A tryptophan in a loop near the C terminus was the most distinctive residue of this site, on a bacterial 2Fe-2S ferredoxin-type domain-containing protein. The binder was an antibody Fv, with its heavy chain (HC) and light chain (LC) each numbered sequentially. All structures and outcomes here were computed, not measured.

Target sequence: MVCRIQFMPAGLSVEIDPGTSLLEAAQSMGLPVAQACGSEGICARCGMQILEGGESLPPEGENERRAKERNRVPENLRLACQIWPADDLSVTTPYWSEQ

Starting Fv: VH: EVQLVESGGGLVQPGGSLRLSCAASGFDFSEAYMNWVRQAPGKGLEWVGEIHRPFKTITTHYAESVKGRFTISRDDSKNSLYLQMNSLKTEDTAVYYCARNDITLRLSTGEVIYASPWGQGTTVTVSS VL: DIVMTQTPLSLSVTPGQPASISCKSSQSVLFSERNIYFNWVLQKPGQSPQRLIYEASNRDSGVPDRFSGSGSGTDFTLKISRVEAEDVGVYYCMQFLKYLTFGQGTKLEIK

In silico complex, binder last:
Amino acid sequence: MVCRIQFMPAGLSVEIDPGTSLLEAAQSMGLPVAQACGSEGICARCGMQILEGGESLPPEGENERRAKERNRVPENLRLACQIWPADDLSVTTPYWSEQ
Amino acid sequence: EVQLVESGGGLVQPGGSLRLSCAASGFDFSEAYMNWVRQAPGKGLEWVGEIHRPFKTITTHYAESVKGRFTISRDDSKNSLYLQMNSLKTEDTAVYYCARNDITLRLSTGEVIYASPWGQGTTVTVSS
Amino acid sequence: DIVMTQTPLSLSVTPGQPASISCKSSQSVLFSERNIYFNWVLQKPGQSPQRLIYEASNRDSGVPDRFSGSGSGTDFTLKISRVEAEDVGVYYCMQFLKYLTFGQGTKLEIK
């Protein structure tokens, strides 16, 4: 079942198969999100804001919460390496929404 | 075959209103980021506004010169884009084009789709 | 807003001679390393605009090999190796990273 990830504000979207993380979707387009920790949620460099569709996501897990606290990630951001979309999402990141 | 066909242009007095339509065919309109672009006589291209691919909410943006006077809407069941123009001024005289501009990456195949069709235009003349 | 600046604004060329048009954006139109939100558009006399070059360097279907686009980031160039009479019109650079903005246009005429 294909999900579509819409990257705001650009007119850019990525279609992904089940099992693809939000981090992988962002990186597939060359967007500036980090993967230094191998997607284990340790470095918290993959913060993204879910603008729409977030109700389809499970709550933050323990690893995500701890990584965000350790790295002072704002509560409104989710770690893209800890998200495997099951439905369409609209997202942004501080890197391009703050320009 | 991809087609965008604008209609609804005409002669109108300052302060009047017009509604432009753009009929789309040959692609999935519900996937499209749509734009209105205008061209005053003898002048260059000027962006009017955009309406994003529908999601949970509808996102629109407008050029400062038309903000508050123009409204973009879409009806995906009719594959149609609309521009409601109110409080028209003589400087709104132009040919109005609808256009699509978006990029889609299909991660499973690596396919990149660049969609940028233009319509044929409809002429709006605002004069007393 | 991303401002697009074209030079020259007018170009008069003898048939068979080359032409070159430059466009500079006020900000990078490379949001990602893989996607360039920059096109060249041609408007022939009496016609609507048509995409000529997409993603800075890729010719659209049916565009002759004499057209080539290059550039990255903020500086872009369109070259026509041998201008023909059918190439007359107004060439616009455009970006669509943040809204749509266009250069002022370059009118190409035959001498």
């Amino acid at each position: 079942m294909v999900c579509r990830i819409q990257f705001m504000p650009a007119g850019l979207s990525v279609e992904i198969d089940p099992g693809t993380s939000l981090l992988e979707a962002a990186q597939s387009m060359g967007l500036p999100v980090a993967q230094a920790c191998g997607s284990e949620g340790i470095c918290a460099r993959c913060g993204m804001q879910i603008l729409e569709g977030g109700e389809s996501l499970p709550p933050e897990g323990e690893n995500e919460r701890r990584a965000k606290e350790r790295n002072r990630v704002p509560e409104n951001l989710r770690l893209a390496c800890q998200i495997w979309p099951a439905d369409d999402l609209s997202v942004t990141t501080p890197y391009w929404s703050e320009q | 075959e991809v087609q965008l066909v604008e209609s609804g242009g005409g002669l109108v007095q300052p302060g009047g209103s017009l509604r432009l339509s753009c009929a789309a065919s040959g692609f999935d309109f519900s996937e499209a980021y749509m734009n209105w672009v205008r061209q005053a006589p003898g002048k260059g291209l000027e962006w009017v506004g955009e309406i994003h691919r529908p999601f949970k909410t509808i996102t629109t943006h407008y050029a400062e010169s038309v903000k508050g006077r123009f409204t973009i809407s879409r009806d995906d069941s009719k594959n149609s884009l609309y521009l409601q123009m109110n409080s028209l001024k003589t400087e709104d005289t132009a040919v109005y084009y609808c256009a699509r501009n978006d990029i889609t990456l299909r991660l499973s195949t690596g396919e990149v789709i660049y969609a940028s069709p233009w319509g044929q235009g409809t002429t709006v003349t605002v004069s007393s | 807003d991303i401002v697009m600046t074209q030079t020259p604004l007018s170009l008069s060329v003898t048939p068979g001679q080359p032409a070159s048009i430059s466009c500079k954006s006020s900000q990078s139109v490379l949001f990602s390393e893989r996607n360039i939100y920059f096109n060249w558009v041609l408007q022939k006399p009496g016609q609507s605009p048509q995409r000529l070059i997409y993603e800075a360097s890729n010719r659209d279907s049916g565009v002759p090999d004499r057209f080539s686009g290059s550039g990255s980031g903020t500086d872009f160039t369109l070259k026509i190796s041998r201008v023909e009479a059918e190439d007359v019109g107004v060439y616009y650079c455009m970006q669509f990273l943040k809204y749509l903005t266009f250069g002022q246009g370059t009118k190409l005429e035959i001498k």

In the starting model, CDR-H3 paired backbone to backbone with the target from Gly11 to Glu15. CDR-H1 faced target Arg4 and Gln6, CDR-H2 lay against Glu52, and CDR-L1 reached the tryptophan, Trp96. Each mutant was compared with the parent sequence, meaning the best design up to that point.

From what the model said, LC Glu33→Asp likely diminished binding severely. This CDR-L1 glutamate had only grazed target Met29 and Gly30, and the mutant could not be placed with confidence. Aspartate holds the same charge closer to the backbone, but such faint contacts did not explain so large a loss.

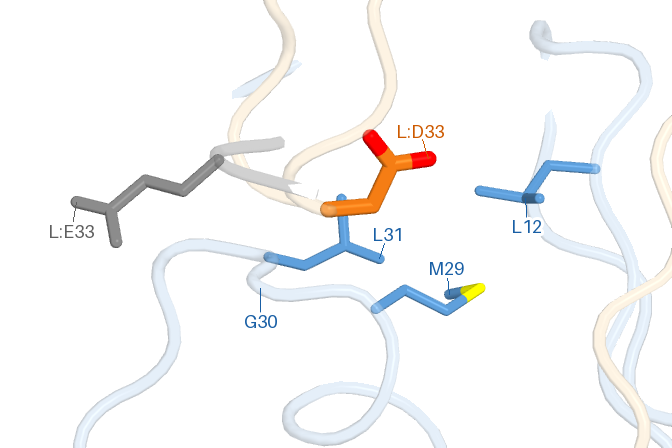
LC Glu33→Asp laid onto the parent's pose, with the old side chain gray, the new one orange, and target Leu12, Met29, Gly30 and Leu31 blue. Only one of the repeated predictions is pictured each time, with dashes for its possible hydrogen bonds; a bond that most other predictions lack is treated as absent in the text.

HC Ser108→Gly, when placed in the parent sequence, shifted predicted binding unfavorably. The serine, in CDR-H3, had hardly met target Glu15 and Asp17, and no reliable complex emerged with glycine. With so little direct contact to lose, the cost may have come from a more flexible loop.

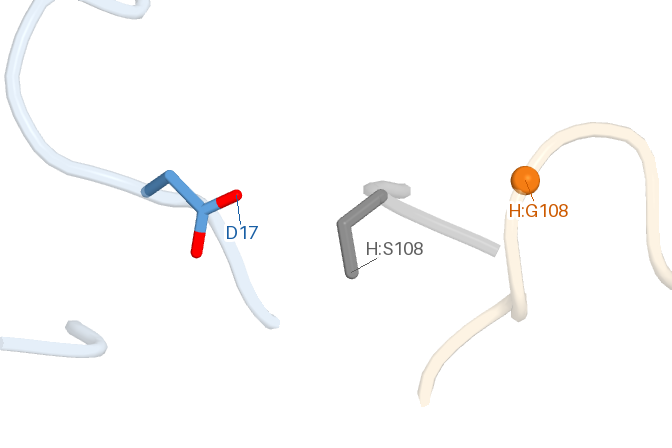
HC Ser108→Gly on the parent's pose, beside target Asp17.

The HC Leu107→Asn mutant was built from the parent sequence and was predicted to be much the weaker binder. This CDR-H3 leucine had rested against target Ile16 and Ser28 while its backbone hydrogen-bonded to that of Glu15. The mutant's pose was uncertain, but a polar amide would presumably replace that packing poorly and might loosen the backbone pairing too.

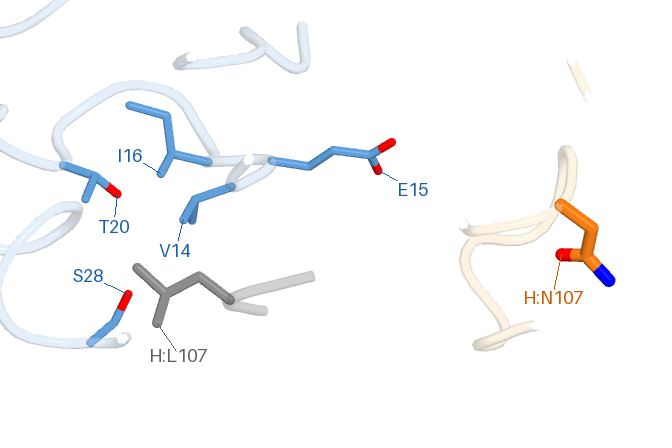
HC Leu107→Asn on the parent's pose, among target Val14, Glu15, Ile16, Thr20 and Ser28.

The computed verdict on HC Phe55→Gly was sharply reduced binding. From CDR-H2, the ring had spread across target Glu52, Gly53, Asp88, Leu89 and Ser90. The model found no convincing placement without it. Glycine has no side chain to cover that surface, so the edit probably removed an anchor.

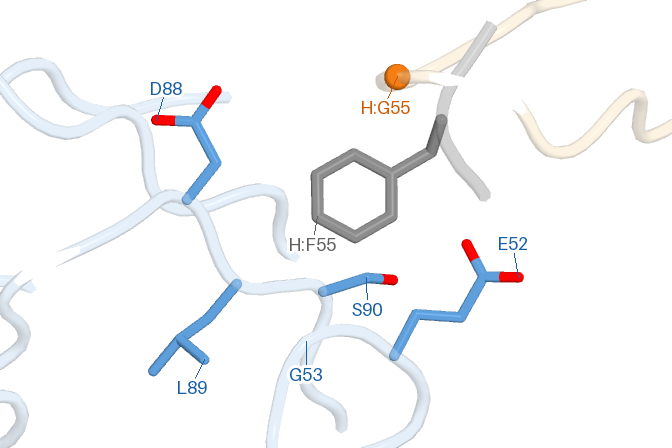
HC Phe55→Gly on the parent's pose, with target Glu52, Gly53, Asp88, Leu89 and Ser90.

According to the model, LC Phe31→Trp likely had no real effect on binding. The CDR-L1 phenylalanine had lain against target Leu31 and Trp96. The indole added Gly30 and Pro32, and HC Leu105 reached Met29. However, LC Ser32 lost its hydrogen bond to the Met29 backbone and its contact with Leu31, and LC Tyr37 left Ala10. Gains and losses apparently cancelled, and phenylalanine stayed.

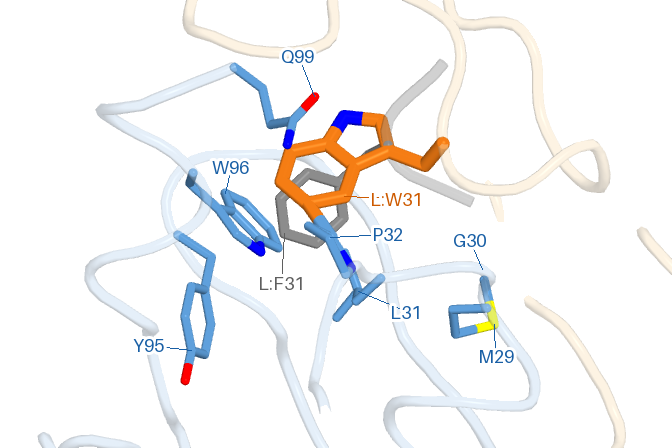
LC Phe31→Trp, with the parent laid onto the mutant's pose, near target Gly30, Leu31, Pro32 and Trp96.

Placed in the parent sequence, LC Arg34→Thr moved modelled binding in the unfavorable direction. This CDR-L1 arginine had hydrogen-bonded to the backbone of target Ser28 and lain along Ser28, Met29 and Gly30. The mutant gave no trustworthy pose, though threonine was probably too short to do the same.

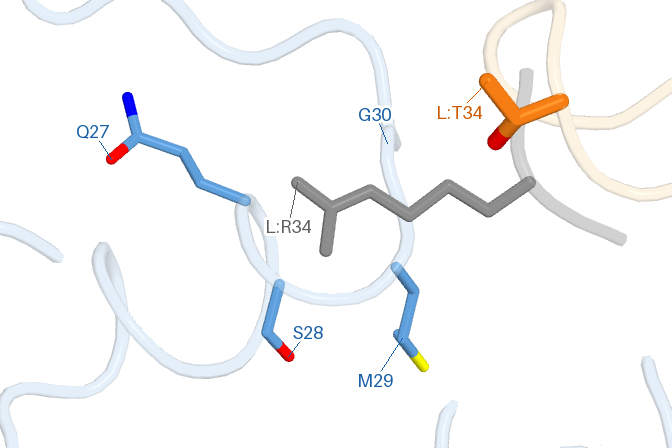
LC Arg34→Thr on the parent's pose, facing target Gln27, Ser28, Met29 and Gly30.

The LC Arg34→Val mutant, made from the same parent sequence, was predicted to bind far more weakly. Its placement was also unresolved. Valine is about the size of threonine but has no side-chain donor, so it plausibly gave up both arginine's reach and any chance of bonding to the target backbone at Ser28.

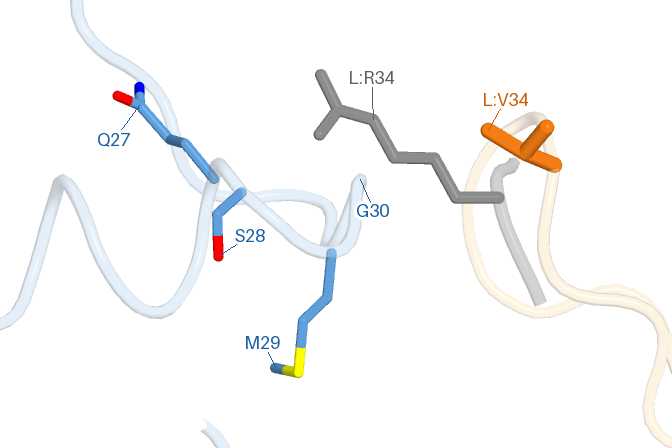
LC Arg34→Val on the parent's pose, with target Gln27 through Gly30.

For HC Thr104→Leu, the model's verdict was reduced binding. The threonine had sat against target Glu15, within the paired stretch of CDR-H3, and leucine's contacts could not be assigned reliably. A small, β-branched, polar residue suits an extended strand beside a charged neighbor, which may be why leucine fared worse.

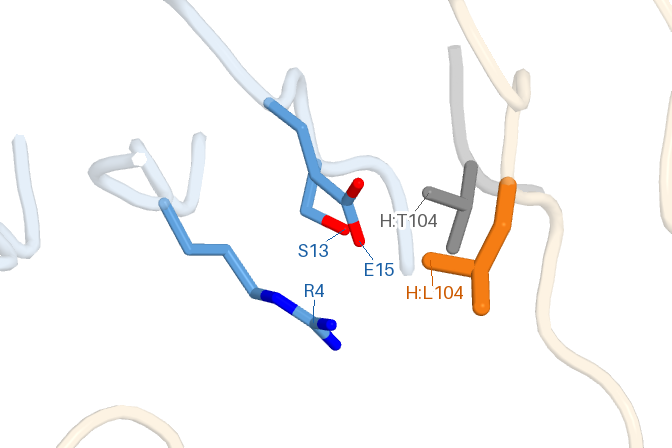
HC Thr104→Leu on the parent's pose, near target Arg4, Ser13 and Glu15.

The model indicated that HC Tyr33→Ala likely diminished binding. In CDR-H1, the tyrosine had hydrogen-bonded to target Gln6 and leaned on Gln6 and Gly11. The alanine mutant settled into no dependable pose. A methyl group could presumably neither span that gap nor stand in for the hydroxyl.

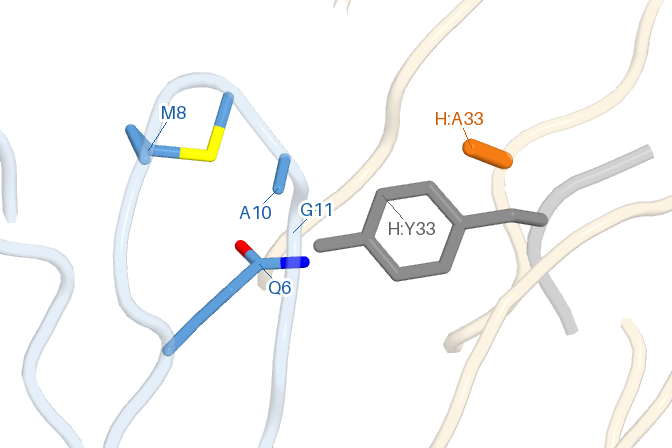
HC Tyr33→Ala with target Gln6, Met8, Ala10 and Gly11.

LC Asn35→Phe, introduced into the parent sequence, shifted predicted binding very favorably. The CDR-L1 asparagine had only brushed target Leu12 and Met29, whereas phenylalanine packed against both. LC Leu97 also met target Ala10, while LC Arg34 lost its packing against Ser28. The likeliest reading was that the ring covered a hydrophobic patch that the small amide had left unused. This mutant became the parent sequence.

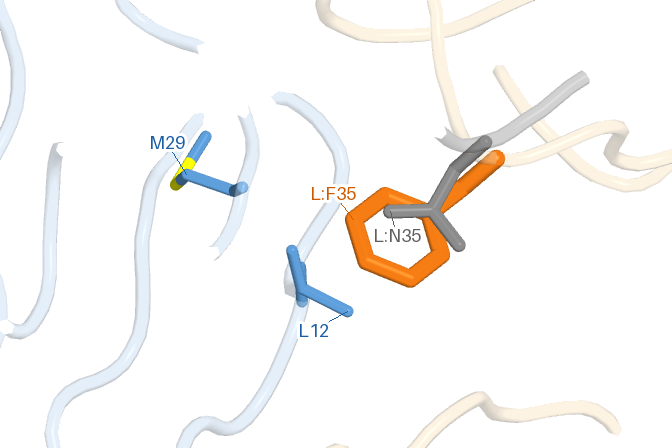
LC Asn35→Phe beside target Leu12 and Met29.

The HC Tyr33→Trp mutant was built on that new parent sequence and came out as the stronger predicted binder. Tyrosine had bonded to target Gln6 and touched Gly11. Tryptophan gave up the hydrogen bond but lay across Met8, Ala10 and Gly11, while HC Thr57 lost its packing against Glu52. Taken with the alanine result, this suggested that covering the target loop mattered more than the hydroxyl. The edit was carried forward.

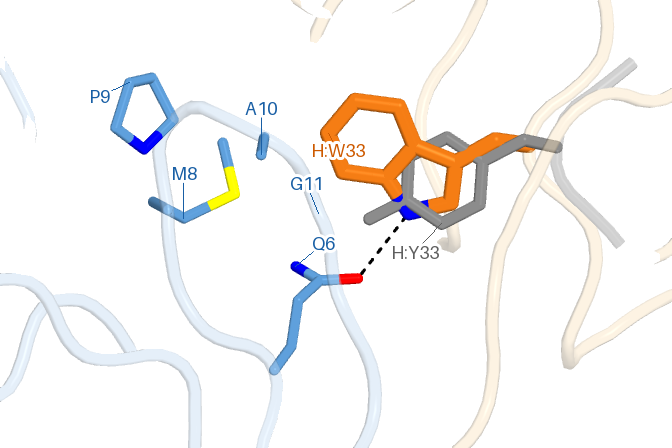
HC Tyr33→Trp with target Gln6 and Met8 through Gly11.

The predicted verdict on HC Arg53→Ser was reduced binding. This CDR-H2 arginine had stood close to target Arg4, a like charge, and serine made no lasting contact. HC His52 gained packing against Met8 and HC Ile103 a backbone bond to Gly11, but HC Arg100 now approached Arg4. Meanwhile LC Phe31 and LC Arg34 came off Met29, and HC Thr104 off Ser13. Any relief of repulsion seemed outweighed by these wider changes.

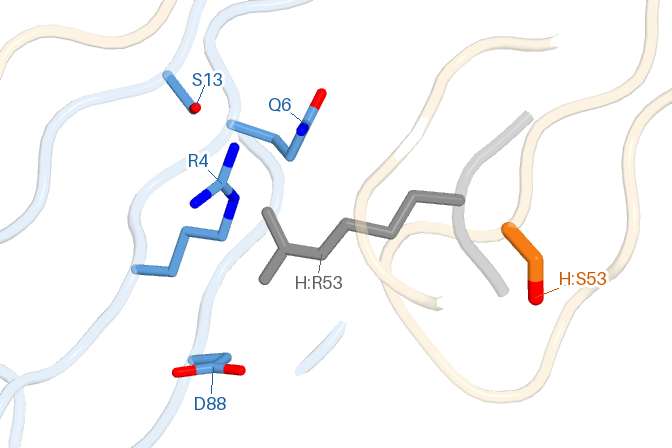
HC Arg53→Ser near target Arg4, Gln6, Ser13 and Asp88.

By the model's account, LC Arg34→Ser likely weakened binding greatly. Arginine had bonded to the target's Ser28 backbone and rested on Met29. Serine bonded to the Met29 backbone instead, without the packing, and LC Phe31 also left Met29. New hydrogen bonds from the HC to target Gly11 and Ser13 did not compensate. Threonine, valine and serine all lack arginine's length, so reach was probably what this position needed.

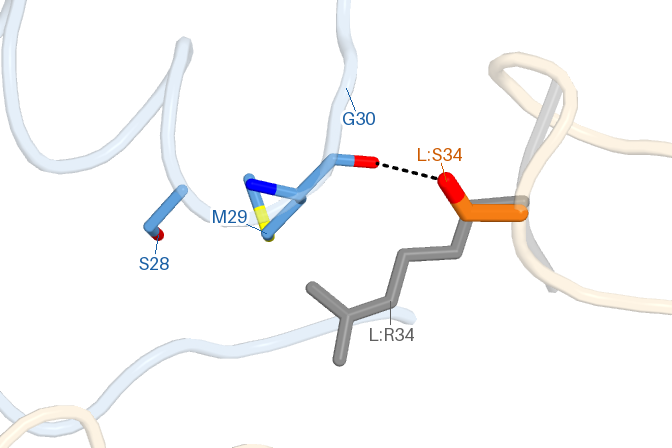
LC Arg34→Ser facing target Ser28, Met29 and Gly30.

LC Phe31→Met, when set into the parent sequence, shifted computed binding unfavorably. In this parent the ring had nestled among target Phe7, Ala10, Leu12, Met29 and Trp96. Methionine let go of Phe7 and Leu12, and LC Ser32 lost its bond to the Met29 backbone. Since tryptophan had been tolerated earlier, the site appeared to prefer a broad aromatic face to a flexible chain.

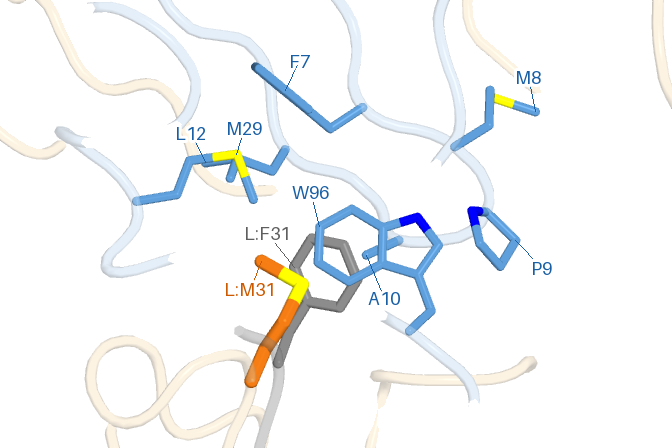
LC Phe31→Met among target Phe7, Ala10, Leu12, Met29 and Trp96.

The LC Tyr37→Leu mutant, derived from the parent sequence, was modelled as the stronger binder. The CDR-L1 tyrosine had touched target Ala10, whereas leucine met Leu12. HC His52 and HC Asp102 gained packing against Met8 and Gly11 respectively, and HC Ile103 a backbone bond to Gly11, although some packing against Arg4, Ala10 and Ser13 was lost. The smaller aliphatic side chain may have fitted the hydrophobic patch better and let CDR-H3 settle. This became the parent sequence.

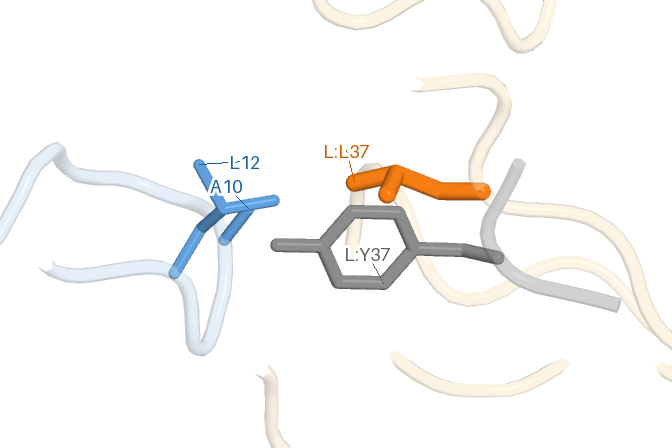
LC Tyr37→Leu beside target Ala10 and Leu12.

On HC Arg53→Val, the computed verdict was essentially unchanged binding. Arginine had packed against target Arg4 despite their shared charge, and valine held no steady contact. HC Glu31 gained packing against Arg4 and HC Lys56 a backbone hydrogen bond to Glu52, while LC Phe31 left Met29. The contacts did not clearly explain why valine was tolerated when serine, in an earlier parent, was not. Arginine stayed.

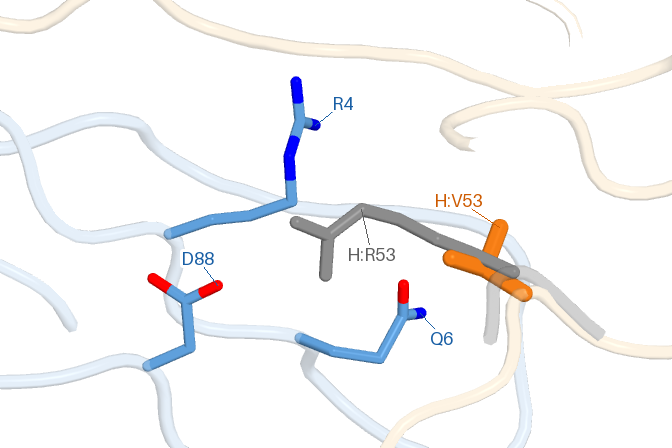
HC Arg53→Val near target Arg4, Gln6 and Asp88.

From what the model said, HC Glu31→Asp likely made no appreciable difference to binding. Either acid at this CDR-H1 position formed a salt bridge with target Arg4 and sat near the like charge of Glu15. Elsewhere, contacts were gained with target Glu55 and Gly30 and lost with Ser90 and Met29. The preserved salt bridge probably made length unimportant, and the parent sequence kept its glutamate.

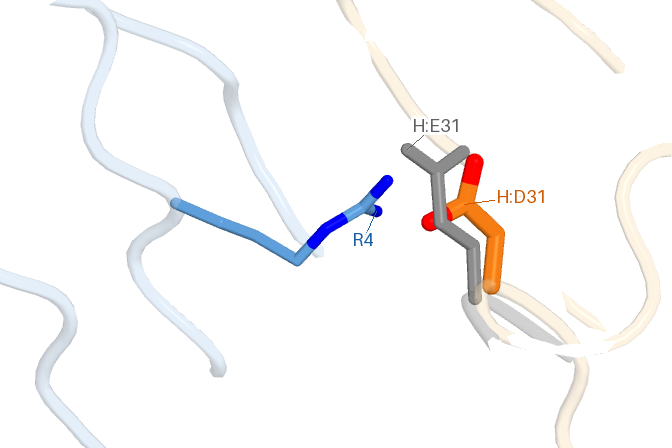
HC Glu31→Asp beside target Arg4.

The best design overall carried HC Tyr33→Trp/LC Asn35→Phe/LC Tyr37→Leu and was predicted to bind far better than the starting Fv.

Final Fv: VH: EVQLVESGGGLVQPGGSLRLSCAASGFDFSEAWMNWVRQAPGKGLEWVGEIHRPFKTITTHYAESVKGRFTISRDDSKNSLYLQMNSLKTEDTAVYYCARNDITLRLSTGEVIYASPWGQGTTVTVSS VL: DIVMTQTPLSLSVTPGQPASISCKSSQSVLFSERFILFNWVLQKPGQSPQRLIYEASNRDSGVPDRFSGSGSGTDFTLKISRVEAEDVGVYYCMQFLKYLTFGQGTKLEIK

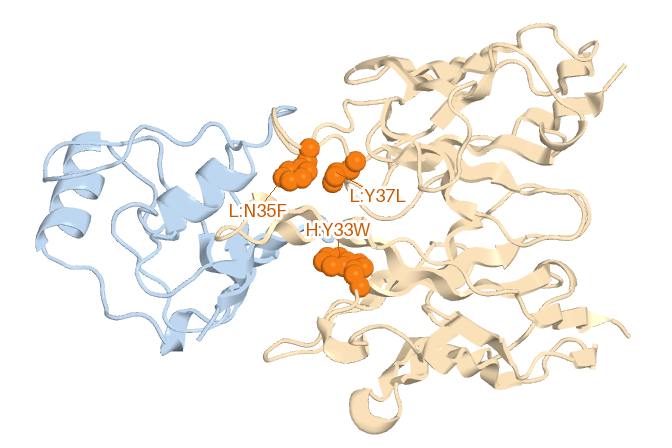
The whole final complex, with the target pale blue, the binder pale orange, and the side chains that differ from the start as orange spheres.

For this target, the predictions favored a paired backbone with hydrophobic packing around it. CDR-H3 supplied the pairing through HC Ile103, Leu105 and Leu107, with threonine preferred to leucine at HC 104. The target's Leu12 and Met29 patch was best served by an aromatic ring at LC 31, which also reached Trp96, phenylalanine at LC 35 and leucine at LC 37. Broad rings were favored as well at HC 33, where tryptophan covered the target loop from Met8 to Gly11, and at HC 55, against target Glu52 and Asp88 to Ser90. Among the polar positions, LC 34 called for arginine's long reach to the target's Ser28 backbone, while either acid at HC 31 could pair with Arg4.

The predictions argued against short side chains at LC 34, removing the rings at HC 33, HC 55 or LC 31, and a polar amide at HC 107. They also disfavored serine at HC 53, glycine at HC 108 and aspartate at LC 33, so even a residue with sparse or awkward-looking contacts was not necessarily free to change.